User: The target is a cold-shock protein from a candidate division WOR-3 bacterium.

Target sequence: MQRGQVKWYDEQRGFGFIRAEVGDRDVFVYSEDIVDKGERVLKPGEWVKFEITEAAQGPRAVNVQRELASVKD

Starting antibody Fv, numbered sequentially along each chain: VH: QVQLVESGGGVVQPGRSLRLSCAASGFTFIDNLMHWVRQTTGKGLEWVAIINVAEGSSYYADSVKGRLTISRDNSKNTLYLQMNSLRVEDTALYYCAREPKRGGRTLLGMDIWGQGTMVTVSS VL: DIQMTQSPSTLSASVGDRVTITCRASQSVRNLLAWYQQKPGKAPNLLIYKASTLHSGVPSRFSGSGSGTEFTLTISSLQPDDFATYYCQQNLMPQTFGQGTRVEIK

Predicted complex (target, then binder):
Amino acid sequence: MQRGQVKWYDEQRGFGFIRAEVGDRDVFVYSEDIVDKGERVLKPGEWVKFEITEAAQGPRAVNVQRELASVKD
Amino acid sequence: QVQLVESGGGVVQPGRSLRLSCAASGFTFIDNLMHWVRQTTGKGLEWVAIINVAEGSSYYADSVKGRLTISRDNSKNTLYLQMNSLRVEDTALYYCAREPKRGGRTLLGMDIWGQGTMVTVSS
Amino acid sequence: DIQMTQSPSTLSASVGDRVTITCRASQSVRNLLAWYQQKPGKAPNLLIYKASTLHSGVPSRFSGSGSGTEFTLTISSLQPDDFATYYCQQNLMPQTFGQGTRVEIK
Repeated sequence: MQRGQVKWYDEQRGFGFIRAEVGDRDVFVYSEDIVDKGERVLKPGEWVKFEITEAAQGPRAVNVQRELASVKD
Repeated sequence: QVQLVESGGGVVQPGRSLRLSCAASGFTFIDNLMHWVRQTTGKGLEWVAIINVAEGSSYYADSVKGRLTISRDNSKNTLYLQMNSLRVEDTALYYCAREPKRGGRTLLGMDIWGQGTMVTVSS
Repeated sequence: DIQMTQSPSTLSASVGDRVTITCRASQSVRNLLAWYQQKPGKAPNLLIYKASTLHSGVPSRFSGSGSGTEFTLTISSLQPDDFATYYCQQNLMPQTFGQGTRVEIK
């Protein structure tokens, strides 16, 4: 899994994009690929963990999870 | 009256820069996603970019990514398009348009457009 | 990018005619499709969003249908004000327009 910051998320379109921390690239996310139990909604600025699948239309994030507060804080 | 007014177009040489502005009035600017759309002479419409209500949340057409930058100043009710490294194929009439957002939902359509500002890139 | 193809490119019609314009997407856009009307020298006007929802103030003779990859705009009885160019647009990301359909007076 890698880490990134949500740049955009559109609730009704059910998609958005994440700026991956490594490589500074935009990775597309669908609501169906958000595995959190809450609303399948991301907010700009949130940090998430995910895996990248390379699709014909470009990189896609899967298994997207909100990053919880670290217990090491 | 609900209104969008673009400005900043002109004639420039390839490789130069321009900054377009879109002044909004008659509605609550921060409740709206904002778009730039361009129309080439003798051709149809091409979507350029969108910016969410929050600054820094934007997405671009592949043809302009890295050269054009959408931004907004919510305190001035103004949308911008910074255009760098301009090419002849960027020649177009540039519109700004709004997409209303209410209670976390967007219209999924651009309901108000400006009249456009012309950008001509030629030697 | 998802390509949007409209047909026909140009359509000649008379007042009172039923007009149908088709828009095809190269892959599914679900119901994320809008229709716009544009007259010469003017900005586009939103007619329909979410494939079939009529925008406020748009006459009821306009209707939209379809989902996935195939969509239609219908004008049930063409009026003089309806001679214009019509564009479909998918609004996933990145967004794309069809090439337009010009409706001309016969």

All structures and effects here are computed predictions, with no experimental confirmation.

What does heavy Y59R+R105Y do?

Reply: It is predicted to be deleterious. Originally, heavy Y59 in CDR-H2 rests against target F17, and heavy R105 in CDR-H3 hydrogen-bonds to target Q12. The candidate has no reliable modelled placement, so neither mutation can be singled out. The starting design remains the reference.

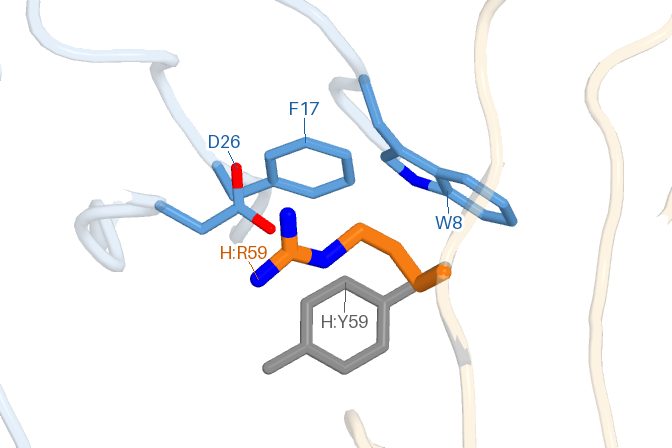
Heavy Y59R is overlaid on the earlier pose near target W8, F17 and D26, with the old side chain gray, the new one orange and target residues blue. Here and below, any dashes link polar atoms that lie close in one sampled model; a bond that most other predictions lack is treated as absent in the text.

User: And heavy Y59F+G104S?

Reply: Predicted affinity increases, making this the reference. Heavy F59 trades target F17 for F15, F28 and Q57, and a ring without a hydroxyl plausibly suits that largely aromatic patch. Heavy S104 in CDR-H3 only grazes target E11 and Q12, while heavy R105 loses its hydrogen bond. The two mutations' contributions are not separated.

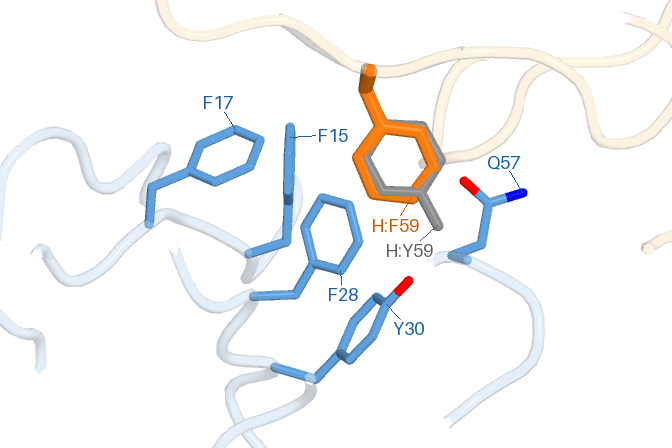
Heavy Y59F is shown with target F15, F17, F28, Y30 and Q57, the old binder overlaid on the new pose.

User: What about heavy S104K + light N91D?

Reply: Predicted affinity falls sharply, and the reference stays. Heavy S104 is peripheral, whereas light N91 in CDR-L3 makes a backbone hydrogen bond with target R13. Aspartate near arginine might look attractive, but the candidate yields no dependable complex to show what either new charge does.

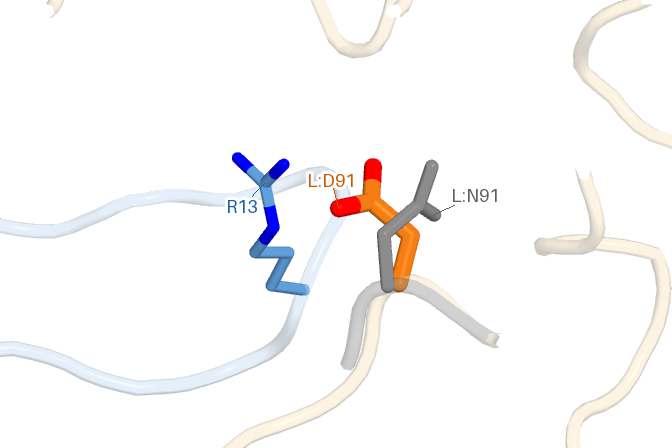
Light N91D is overlaid on the earlier pose beside target R13.

User: How does heavy V53A+S57N fare?

Reply: It is predicted to be beneficial, and both CDR-H2 mutations carry forward. Heavy S57 lies against target W8 and F17. Asparagine keeps those contacts, reaches K7 and hydrogen-bonds to W8 and D26. Heavy E55 also gains contact with target W8, and heavy R105 regains its bond to Q12. Heavy position 53 stays clear of the target, so the new amide is the likelier contributor, though it is not isolated.

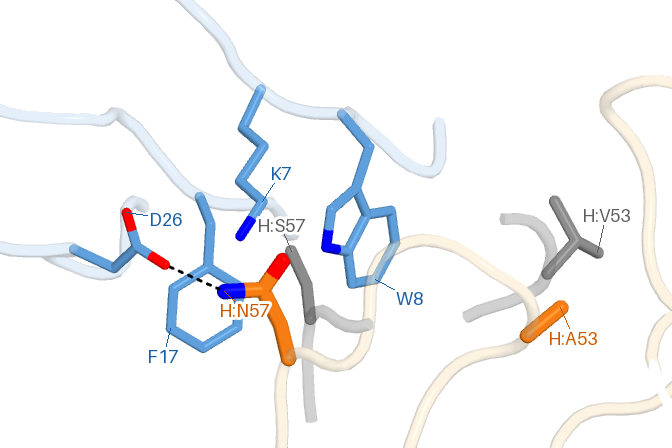
Heavy S57N and V53A are shown with target K7, W8, F17 and D26.

User: What happens with heavy N57G+S58V?

Reply: Predicted affinity decreases, so both are dropped. Glycine gives up the hydrogen bonds of heavy N57 and merely brushes target F17. Heavy V58, like the serine, makes only marginal contact. Heavy L33 gains contact with target W8, but heavy E55 loses it, and light M93 loses a backbone hydrogen bond with target Y30. The missing amide is a plausible cause.

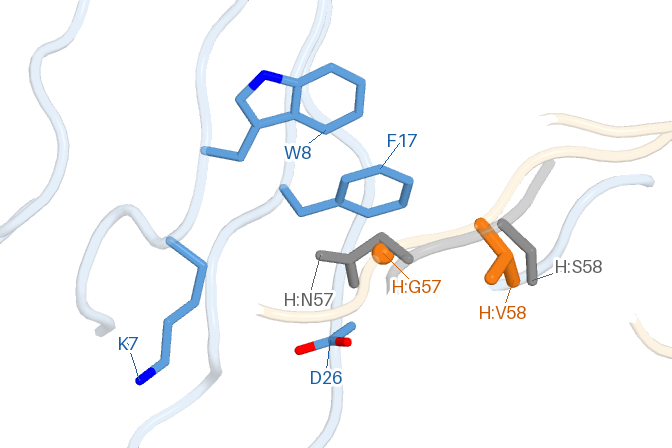
Heavy N57G and S58V are shown with target K7, W8, F17 and D26.

User: And heavy P100E?

Reply: This mutation is predicted to be beneficial and joins the reference. Neither residue at this CDR-H3 position consistently touches the target. Elsewhere, heavy T106 gains a hydrogen bond to target D10 and heavy F59 reaches F17, while heavy N57 loses K7. Replacing the rigid proline may let the loop settle differently.

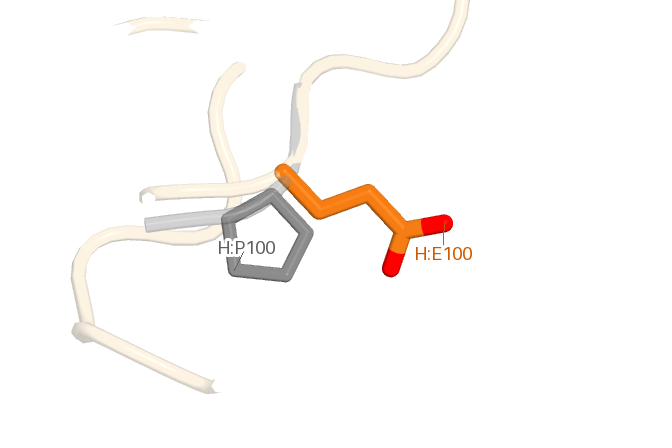
Heavy P100E is shown, with no target residue close enough to draw.

User: What about heavy E55T + light L92G?

Reply: Predicted affinity rises, and this candidate becomes the reference. Heavy T55 keeps the backbone hydrogen bond with target K7 but sheds glutamate's packing against K7 and W8. Light position 92 in CDR-L3 only skims target R13 either way. Heavy N57 gains packing with target W8, while heavy F59 loses F17 and light M93 loses R13. These contacts do not clearly explain the gain.

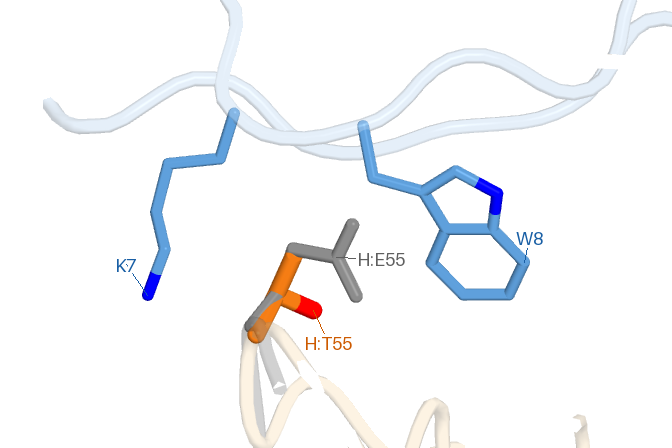
Heavy E55T is shown with target K7 and W8.

User: How about heavy S58M + light N91Q?

Reply: The pair is predicted to be strongly deleterious and is not kept. Heavy position 58 remains at the fringe of target F17. Light Q91 retains the backbone hydrogen bond with target R13 and even adds another bond to it. The contacts leave the loss unexplained, and an extra hydrogen bond evidently guarantees nothing.

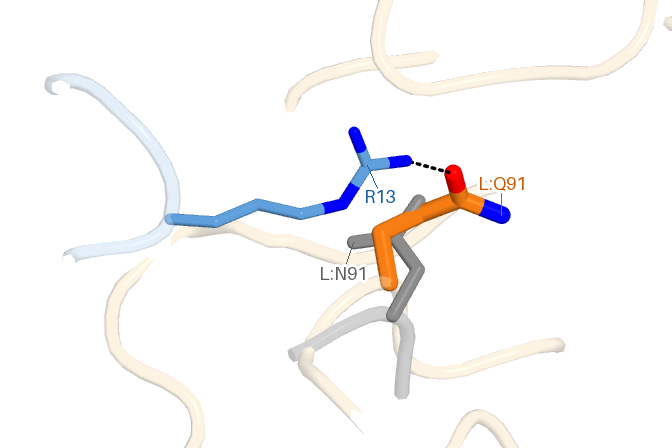
Light N91Q is shown with target R13.

User: What does heavy L108F + light R30F do?

Reply: Predicted affinity drops steeply, leaving the reference unchanged. Heavy L108 in CDR-H3 sits against target Q12 and R13, and light R30 in CDR-L1 hydrogen-bonds to their backbone. The candidate docks differently, with heavy F108 against target R13 and F15, and light F30 against F28, Q57, G58 and R60. Phenylalanine cannot supply arginine's hydrogen bonds, which may help unseat the original pose.

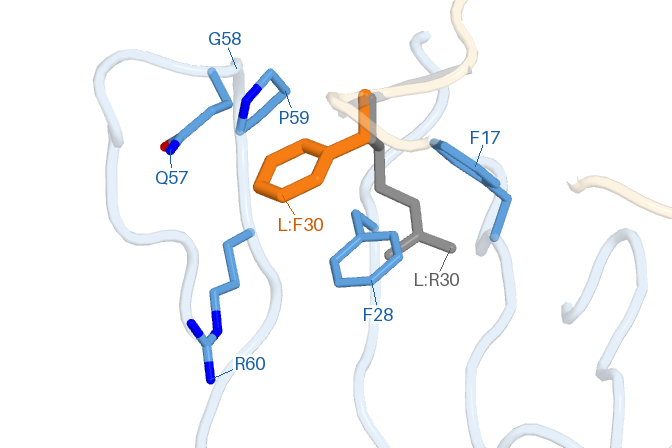
Light R30F is shown with target F17, F28, Q57, G58, P59 and R60, the old binder overlaid on the new pose.

User: And heavy L33R+L108E?

Reply: A large decrease in affinity is predicted, so neither is adopted. Heavy L33 in CDR-H1 leans on target W8, and heavy L108 on Q12 and R13. No trustworthy arrangement emerges for the candidate. Putting charges at two nonpolar contacts may be costly, but this pair cannot apportion the loss.

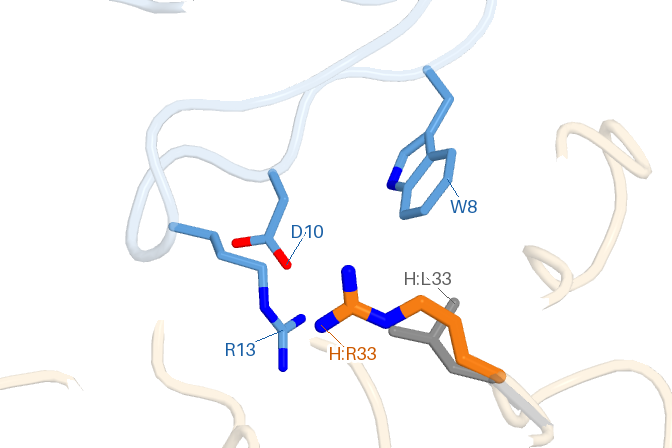
Heavy L33R is overlaid on the earlier pose near target W8, D10 and R13.

User: What about heavy T106R + light G92D?

Reply: It is predicted to be highly deleterious, and the reference holds. Heavy T106 hydrogen-bonds to target D10 and makes a backbone bond with Q12, while light G92 lies just beside target R13. Both new charges look complementary, yet the candidate's placement is uncertain. The larger side chains may not fit around this target loop.

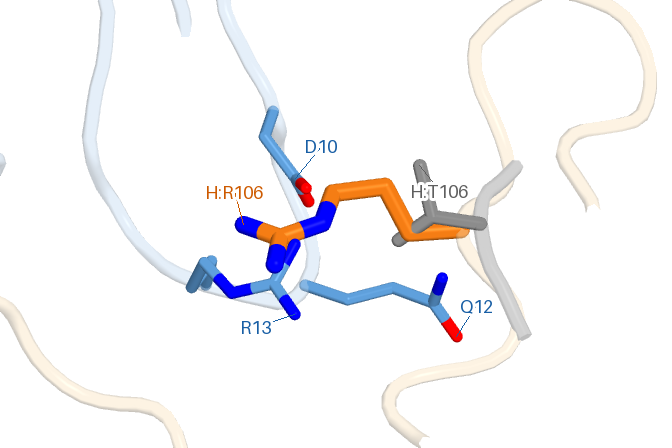
Heavy T106R is overlaid on the earlier pose near target D10, Q12 and R13.

User: How does heavy L33Y fare?

Reply: Predicted affinity decreases greatly, so leucine stays. Tyrosine keeps the contact with target W8 and hydrogen-bonds to D10, but heavy T106 loses its own bond to D10. Heavy T55 gains contacts with target W8, and heavy N57 with K7, without rescuing the candidate. A bulkier, more polar residue here may disturb the neighboring CDR-H3 contacts.

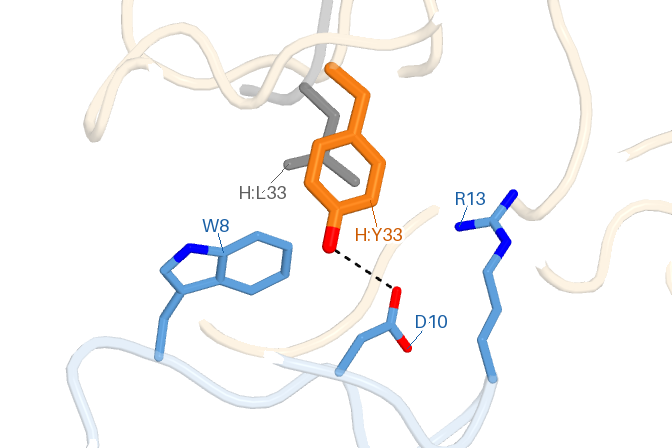
Heavy L33Y is shown with target W8, D10 and R13.

User: And heavy K101N?

Reply: It is predicted to be neutral, and the reference is retained. Heavy K101 in CDR-H3 only glances off target W8, and asparagine makes no consistent contact. The lysine apparently contributes little to the interface.

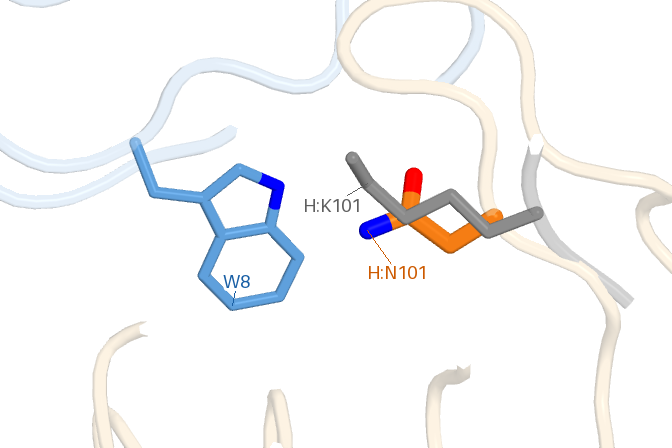
Heavy K101N is shown with target W8.

User: What happens with heavy T55N+N57R?

Reply: Predicted affinity is much lower, and both are discarded. In the reference, heavy T55 bonds with target K7, while heavy N57 contacts W8 and F17 and bonds to D26. The candidate shifts pose: heavy N55 hydrogen-bonds to target E11, and heavy R57 scarcely reaches Y9 and E11. Together with the glycine candidate, this suggests that heavy position 57 suits a compact amide, although neither tests it alone.

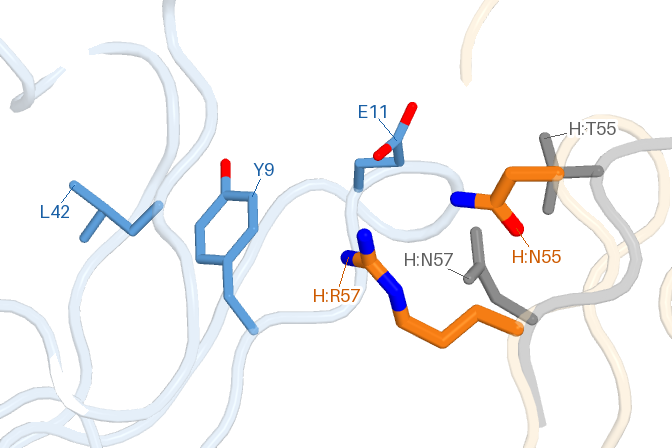
Heavy N57R and T55N are shown with target Y9, E11 and L42, the old binder overlaid on the new pose.

User: What about heavy L33R alone?

Reply: It is predicted to be strongly deleterious and is not kept. Leucine contacts target W8, whereas the arginine candidate finds no convincing pose. This mutation therefore does severe harm without heavy L108E. Along with the tyrosine result, it suggests that this site prefers a modest nonpolar side chain.

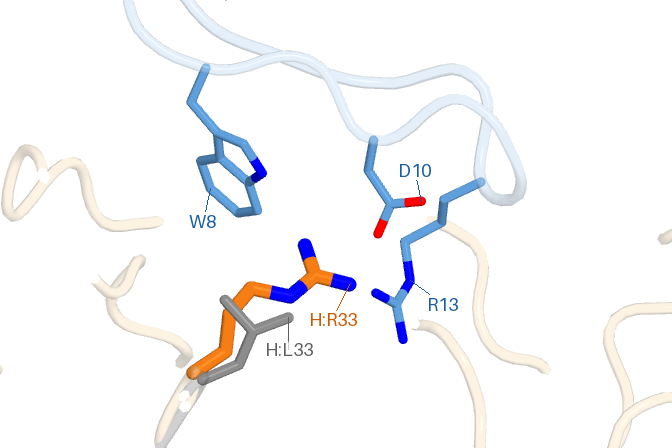
Heavy L33R is overlaid on the earlier pose beside target W8, D10 and R13.

User: Which design is best overall, and what does this target want?

Reply: The best carries heavy V53A+E55T+S57N+Y59F+P100E+G104S and light L92G. Its predicted affinity is far above the starting design's, and its interface is modelled with confidence.

Final sequence: VH: QVQLVESGGGVVQPGRSLRLSCAASGFTFIDNLMHWVRQTTGKGLEWVAIINAATGNSFYADSVKGRLTISRDNSKNTLYLQMNSLRVEDTALYYCAREEKRGSRTLLGMDIWGQGTMVTVSS VL: DIQMTQSPSTLSASVGDRVTITCRASQSVRNLLAWYQQKPGKAPNLLIYKASTLHSGVPSRFSGSGSGTEFTLTISSLQPDDFATYYCQQNGMPQTFGQGTRVEIK

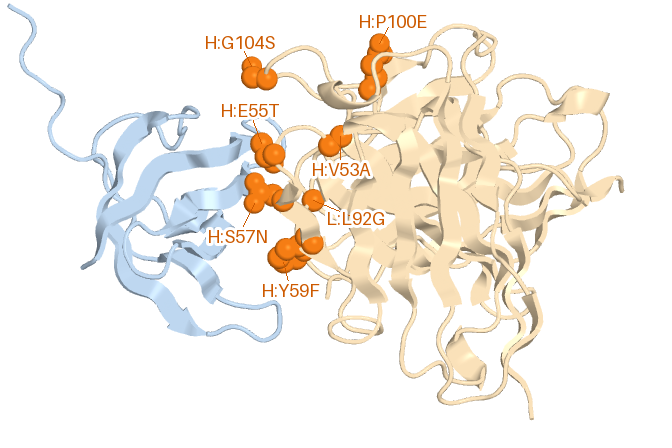
The final complex shows the target in pale blue, the binder in pale orange and side chains differing from the start as orange spheres.

The predictions favor covering the target's exposed aromatic strands. Heavy L33, N52 and N57 surround target W8, with N57 also touching F17 and bonding to D26, and heavy T55 makes a backbone bond with K7. Heavy F59 meets target F15, F28 and Q57, while light M93 contacts F15 and makes a backbone bond with Y30. Heavy framework residues D62 and K65 hydrogen-bond to target Q57. The preferred side chains appear to be compact and nonpolar at heavy 33, a short amide at heavy 57 and a nonpolar ring at heavy 59.

They also favor a largely polar grip on target D10, Q12 and R13. This comes from a small hydroxyl at heavy T106, a salt bridge from heavy E99 to target R13, aliphatic packing from heavy L108, and hydrogen bonds involving light R30 and N91. Just outside the interface, glutamate is preferred to proline at heavy 100.

The predictions argue most directly against arginine or tyrosine at heavy 33. Paired mutations also caution against enlarging or adding charge to heavy 57, 106 and 108 or light 91, and against replacing light R30 with an aromatic ring, even when the change promises a new contact.